# Redesigning a minibinder against cystatin-13

The target was cystatin-13 from placental mammals, possibly one domain of the full protein. Its binding site combined a helix face, strands and two loops, one rich in aromatic residues.

Target sequence: MARFLQTLLFLVIMVEFVSRRVEAWGSPQIVRPFEDIPKSYVYVQHALWYAMKEYNKASNDLYNFRVVDILKSQEQITDSLEYYLEVNIARTMCKKIAGDNENCLFQQDPKMKKMVFCIFIVSSKPWKFELKMLKKQCKDI

Starting binder, 67 residues: GISEAEREEFDFNLRKYLRSGNPADLERYYDSLSDSERRRFFLELFRERMREADRDPEVRRFFYGED

Here is the predicted structure of the unmutated complex.
Amino acid sequence: MARFLQTLLFLVIMVEFVSRRVEAWGSPQIVRPFEDIPKSYVYVQHALWYAMKEYNKASNDLYNFRVVDILKSQEQITDSLEYYLEVNIARTMCKKIAGDNENCLFQQDPKMKKMVFCIFIVSSKPWKFELKMLKKQCKDI
Amino acid sequence: GISEAEREEFDFNLRKYLRSGNPADLERYYDSLSDSERRRFFLELFRERMREADRDPEVRRFFYGED
Repeated sequence: MARFLQTLLFLVIMVEFVSRRVEAWGSPQIVRPFEDIPKSYVYVQHALWYAMKEYNKASNDLYNFRVVDILKSQEQITDSLEYYLEVNIARTMCKKIAGDNENCLFQQDPKMKKMVFCIFIVSSKPWKFELKMLKKQCKDI
Repeated sequence: GISEAEREEFDFNLRKYLRSGNPADLERYYDSLSDSERRRFFLELFRERMREADRDPEVRRFFYGED
């Protein structure tokens, strides 16, 4: 008789143990990492336009920089749409005081050439026309 | 995967909120969505805004960076 009750208690405990493990596995919010997206997507170009505008505005260089290569483009969806971007940028022949111009030629004089590798993270809330730079990390190359 | 009926209901609600043009309503709707629904929200939002860009300078400036 006592072993019968112990067996039932064990089975009840095992059911509860399994149930708790299942609930724990299904409970946590899944944090989605950044996922690769094609660099040709219009929203990648949009995020880069914003990132380069902010880079050039904050820069102490006399000349505007422009994107040479997009090395990585990723997105993450949180309370906003977040872009992770790795790019090479280079000094152009256009002075910043002349305004933005995407048609500027790159510097050709070896003494004036400068290439920079940058990581940008840009947050977008397009329903309120909001863009924010979450990360800017650049290194001369 | 979702059913076709669920997809159609989502698209109807999304277009309803996009037409309202109220950022607070859109944000509340967005906050109620799952991660996969949020991805579709952004795709449809961008499509609607790009159609508007020729007629609305604020939309054009935001998406193309033009003056």

All structures and effects below came from computational assessment of the interface, not from experiments. Each design was made from the best binder so far, called the reference, and compared with it. Replacements were always in the binder and were kept only where stated.

## Design 1

p.Arg38Tyr replaced an arginine hydrogen-bonded to the target's Thr78 backbone, and p.Phe46Ile a ring against target Tyr43, Leu81 and Pro126. The design ranked lower. It could not be placed reliably, perhaps because both interactions suffered.

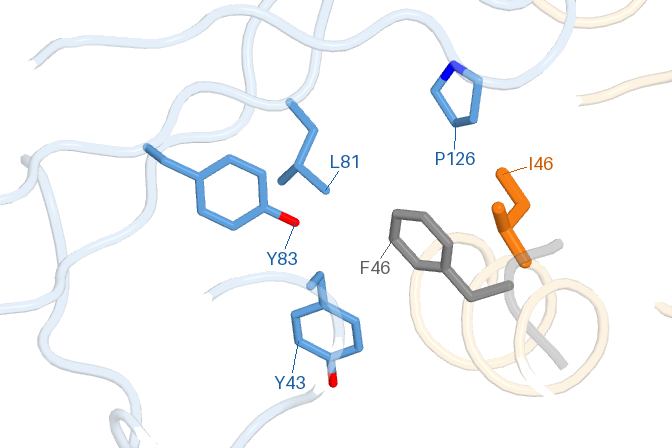
p.Phe46Ile near target Tyr43, Leu81 and Pro126, with the old side chain gray, the new one orange and target residues blue. In every panel, a dashed line is a polar contact in that particular model; a bond that most other predictions lack is treated as absent in the text.

## Design 2

p.Arg39Ile changed the salt-bridge partner of target Glu35 and Glu75, while p.Leu43Met changed a residue without steady contact. Predicted binding was much weaker, and the binding mode uncertain. Leaving two carboxylates without their positive partner was a plausible cause.

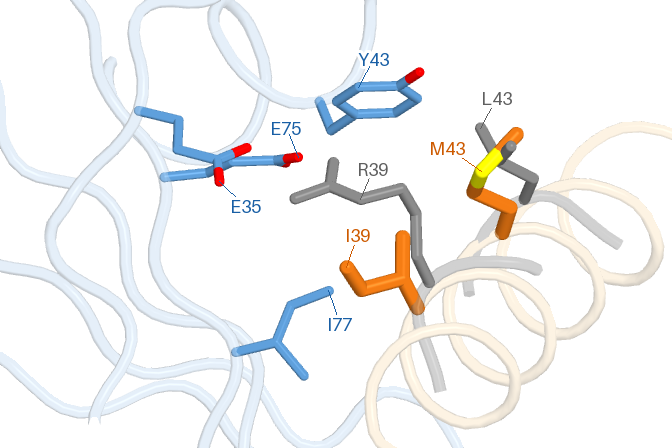
p.Arg39Ile and p.Leu43Met near target Glu35, Tyr43 and Glu75.

## Design 3

p.Glu58Asn and p.Phe62Met altered two neighbors of target Phe129; the old ring also touched target His46, Pro126, Glu130 and Leu131. Predicted binding was reduced. No dependable complex emerged, and flexible methionine may have substituted poorly for a flat ring.

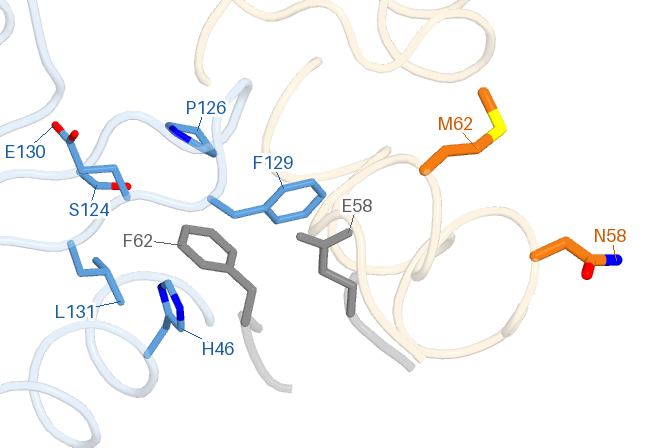
p.Phe62Met and p.Glu58Asn near target His46, Pro126 and Phe129.

## Design 4

p.Phe62Met returned with p.Leu45Arg, where leucine had rested on target Pro126 and Trp127. This pair ranked far lower. Its placement was unresolved, but a charge against those nonpolar rings would probably be costly.

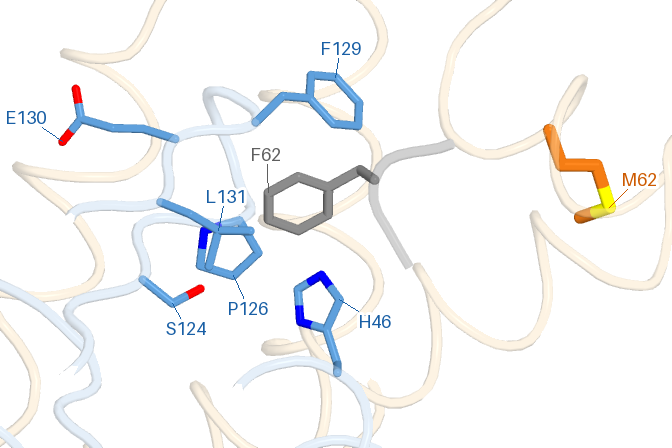
p.Phe62Met among target His46, Phe129 and Leu131.

## Design 5

p.Leu26Phe, p.Phe46Tyr and p.Val59Leu enlarged residues touching target Trp127, the Tyr43 patch and Phe129, respectively. The result was expected to be a much weaker binder. Crowding was one possible reason, with no trustworthy structure to confirm it.

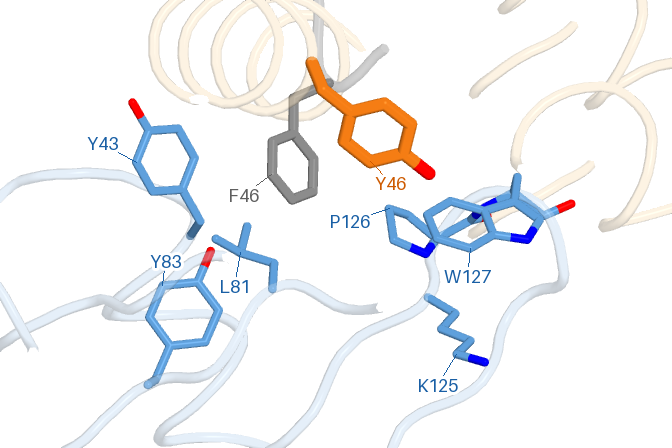
p.Phe46Tyr beside target Tyr43, Leu81 and Pro126.

## Design 6

p.Phe46Tyr came back with p.Phe42Thr, which removed a ring touching target Ile77, Ser80, Leu81, Pro126 and Trp127. The design ranked higher and became the reference.

The binder shifted. Its Thr42 touched target Leu81, while its Tyr46 met target Val42, Tyr43, His46 and Pro126 and hydrogen-bonded to His46 and Ser124. Binder Tyr30, Arg49 and Phe63 gained contacts, although binder Glu27 lost its bridge to target Lys128. The smaller threonine may have let the tyrosine settle where its hydroxyl found partners, which would fit the contrast with design 5.

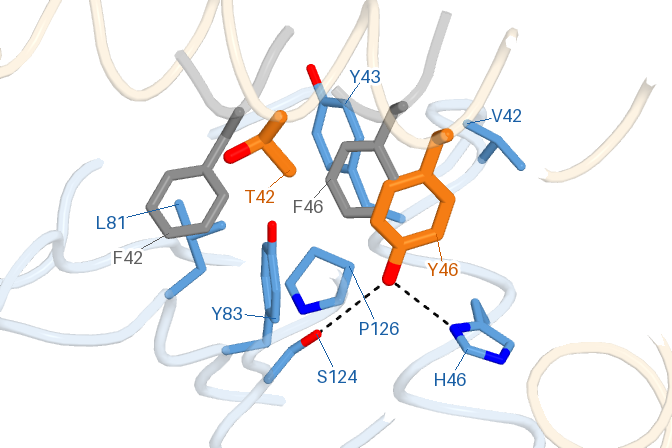
p.Phe46Tyr and p.Phe42Thr near target Tyr43, His46, Leu81 and Ser124.

## Design 7

p.Arg39Tyr removed the charge facing target Glu35 and Glu75, while p.Glu58Ile and p.Phe62Tyr changed residues against target Phe129. Predicted binding was sharply reduced, with no convincing arrangement. Lost salt bridges or a poorly accommodated hydroxyl could have contributed.

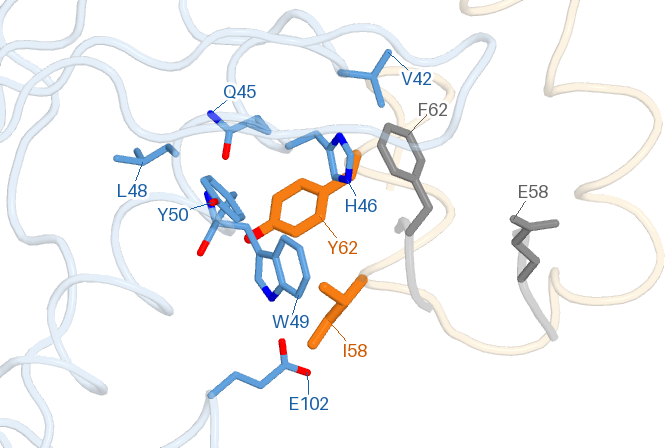
p.Phe62Tyr and p.Glu58Ile with target His46, Trp49 and Tyr50.

## Design 8

p.Asp35Asn neutralized a residue grazing target Arg32 and Ile77, and p.Leu43Val shortened one that now touched target Tyr43. Predicted binding improved, and both were kept.

Binder Asn35 settled against target Ile77, and Val43 of the binder retained its contact. The bridge to target Lys128 returned, while the hydrogen bond to target Ser124 disappeared. A neutral amide may have suited the nonpolar isoleucine better, though neither replacement was tested alone.

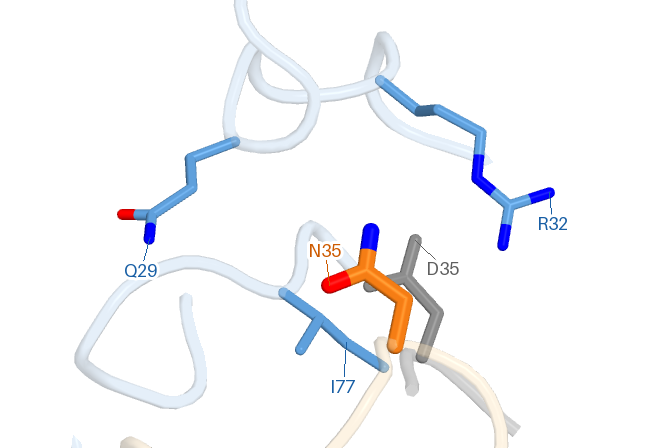
p.Asp35Asn near target Gln29, Arg32 and Ile77.

## Design 9

p.Thr42Val altered a contact with target Leu81, and p.Arg49Ala and p.Phe62Gln two contacts with target Phe129. The combination ranked far lower. Its geometry stayed uncertain, but reduced packing around that target ring was a reasonable suspect.

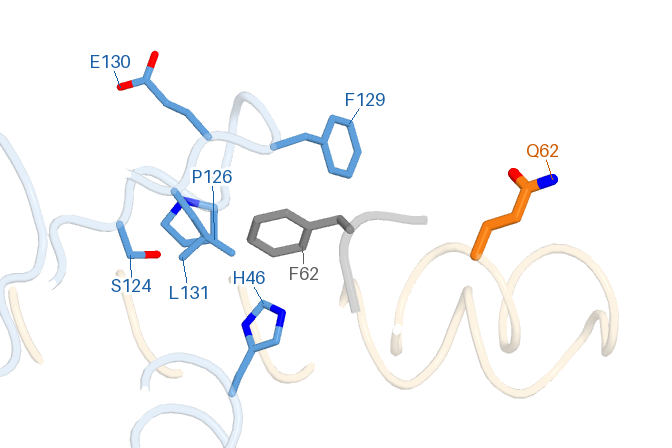
p.Phe62Gln near target His46, Pro126 and Phe129.

## Design 10

p.Phe41Leu and p.Phe63Tyr replaced rings lying against target Trp127 and His46, respectively. Predicted binding was weaker. Binder Leu41 made no steady contact, while binder Tyr63 reached target Phe129 and hydrogen-bonded to the Pro126 backbone. That new bond apparently did not repay the lost packing.

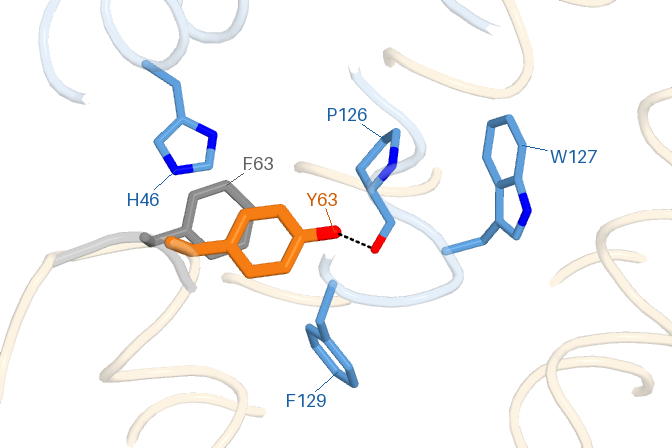
p.Phe63Tyr beside target His46, Pro126 and Phe129.

## Design 11

p.Glu27Arg reversed the charge paired with target Lys125 and Lys128, and p.Leu45Trp enlarged a residue against target Pro126 and Trp127. The design ranked far below the reference and had no reliable placement. Repulsion and crowding were both plausible.

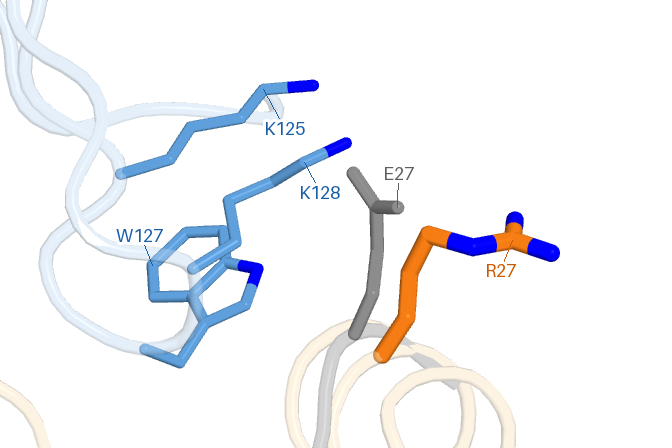
p.Glu27Arg near target Lys125, Trp127 and Lys128.

## Design 12

p.Leu26Phe and p.Thr42Phe put rings at contacts with target Trp127 and Leu81, while p.Tyr46Leu removed a hydrogen-bond partner of target His46. Predicted binding was greatly reduced. No clear complex formed in the model; as in design 1, losing the ring at binder position 46 may have mattered.

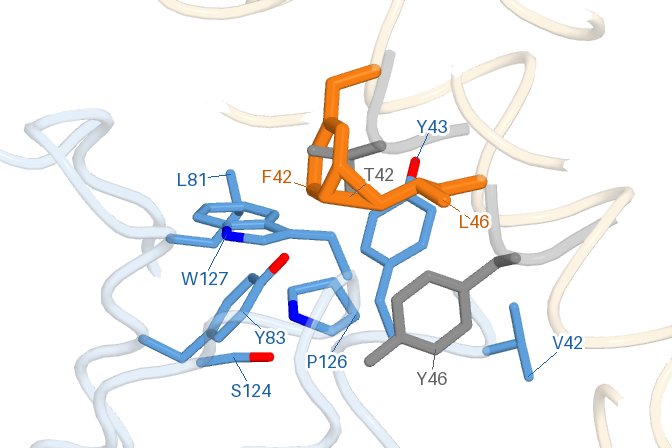
p.Tyr46Leu and p.Thr42Phe near target Tyr43, Leu81 and Pro126.

## Design 13

p.Tyr30Val replaced a residue hydrogen-bonded to the target backbone at Thr78 and Ser80, and p.Phe62Lys the ring beside target Phe129 and Leu131. A much weaker binder was predicted, with its orientation unsettled. Giving up two well-connected aromatics probably cost too much packing.

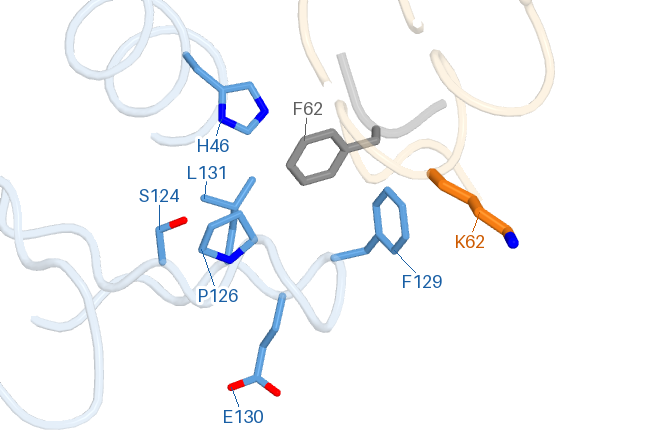
p.Phe62Lys among target His46, Phe129 and Leu131.

## Design 14

p.Phe62Asn and p.Phe63Leu removed adjacent rings that both touched target His46. This design ranked lower. Both new residues made backbone hydrogen bonds to that histidine, but binder Asn62 packed only against target Phe129, and binder Tyr46 lost its hold on the histidine. Backbone bonding seemed unable to replace broad ring contact.

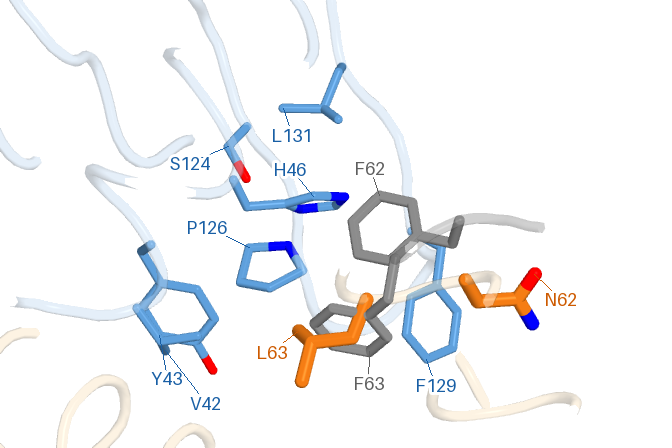
p.Phe62Asn and p.Phe63Leu near target His46, Pro126 and Phe129.

## Design 15

p.Pro23Lys, p.Tyr46Asp and p.Tyr64Trp changed residues touching target Lys128, the Tyr43 patch and, faintly, Trp49. Predicted binding was far weaker. The model was too uncertain to show why, though aspartate would likely suit that largely nonpolar patch poorly.

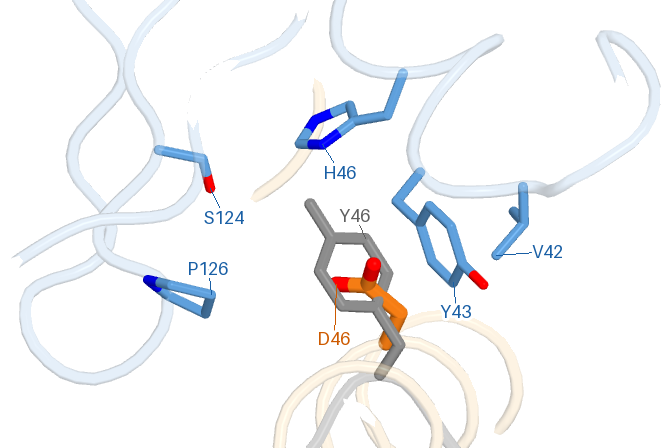
p.Tyr46Asp near target Val42, Tyr43 and His46.

## Design 16

p.Glu27Ile removed the partner of target Lys125 and Lys128, and p.Arg38Lys changed a contact with target Ile77 and Thr78. The pair ranked much lower.

The binder moved, bringing its Ile27 against target Thr78 and its Lys38 near the like-charged target Arg32. Despite new contacts elsewhere, binder Tyr30 lost those with target Thr78, Asp79 and Trp127. The original polar interactions may have held the helices in register.

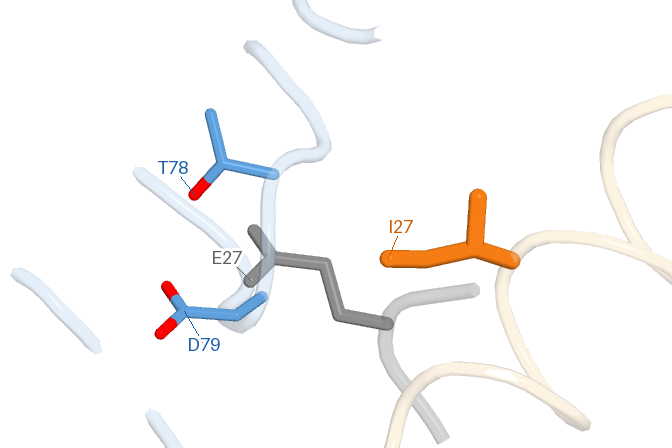
p.Glu27Ile near target Thr78 and Asp79.

## Design 17

p.Arg39Glu reversed the charge bridging to target Glu75, and p.Arg49Pro replaced a helical residue touching target Phe129. Predicted binding dropped steeply, leaving no credible docking. Acid facing acid, a proline-distorted helix, or both could explain it.

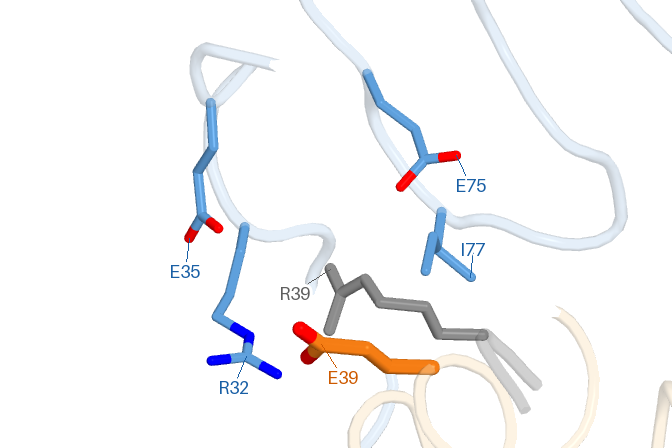
p.Arg39Glu near target Glu35, Glu75 and Ile77.

## Design 18

p.Phe41Ser and p.Glu58Val changed contacts with target Trp127 and Phe129, respectively. The variant was expected to be a far weaker binder. Its position was poorly defined, but together with design 10 it suggested that the tryptophan needed a ring at binder position 41.

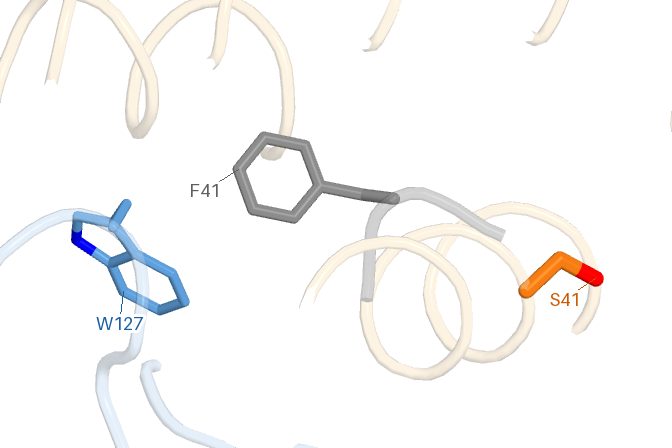
p.Phe41Ser beside target Trp127.

## Design 19

p.Asp31Asn and p.Met50Phe changed residues without steady contacts, and p.Tyr64Leu one that only brushed target Trp49. Predicted binding was much stronger, and all three were kept.

Binder Phe50 lay against target Val42, binder Asn31 grazed target Asp79, and binder Leu64 had no lasting contact. Binder Phe63 moved from target His46 to Pro126 and Phe129, while binder Arg49 left the latter. Extended nonpolar packing was a plausible reason, although no single replacement could be credited.

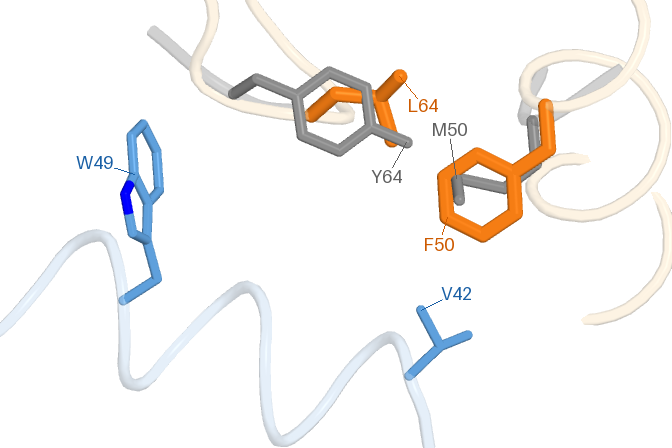
p.Met50Phe and p.Tyr64Leu with target Val42 and Trp49.

## What the target wants from a binder

Design 19 was the best overall, ranking far above the start with a confidently predicted interface. It carried p.Asp31Asn, p.Asp35Asn, p.Phe42Thr, p.Leu43Val, p.Phe46Tyr, p.Met50Phe and p.Tyr64Leu.

Final sequence: GISEAEREEFDFNLRKYLRSGNPADLERYYNSLSNSERRRFTVELYRERFREADRDPEVRRFFLGED

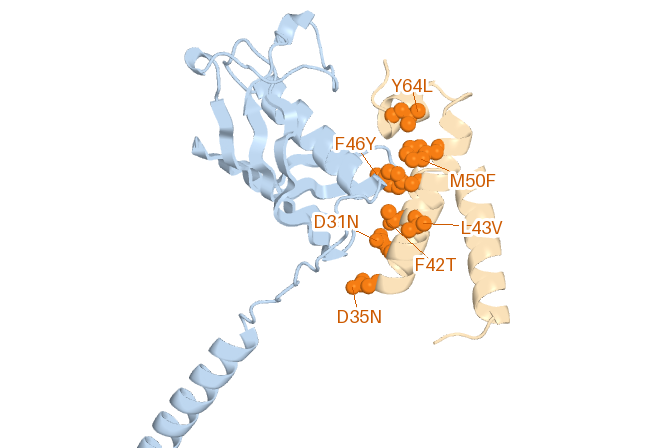
The final complex, with the target pale blue, the binder pale orange and side chains differing from the start as orange spheres.

The predictions favored nonpolar cover for target Pro126, Trp127 and Phe129, supplied by binder rings at 30, 41, 62 and 63 and leucines at 26 and 45. Against the target helix, they favored a hydrogen-bonding Tyr46 on the binder, with small residues at 42 and 43 and a ring at 50. Complementary charges flanked this core: binder Glu27 faced target Lys125 and Lys128, and binder Arg39 faced target Glu35 and Glu75. Binder Tyr30 and Arg38 held the target's Thr78 backbone.

Because replacements always came in groups, these preferences remained inferences. The predictions argued against removing or reversing the paired charges, giving up the rings at binder positions 41, 46 or 62, and placing charged side chains in the nonpolar contacts.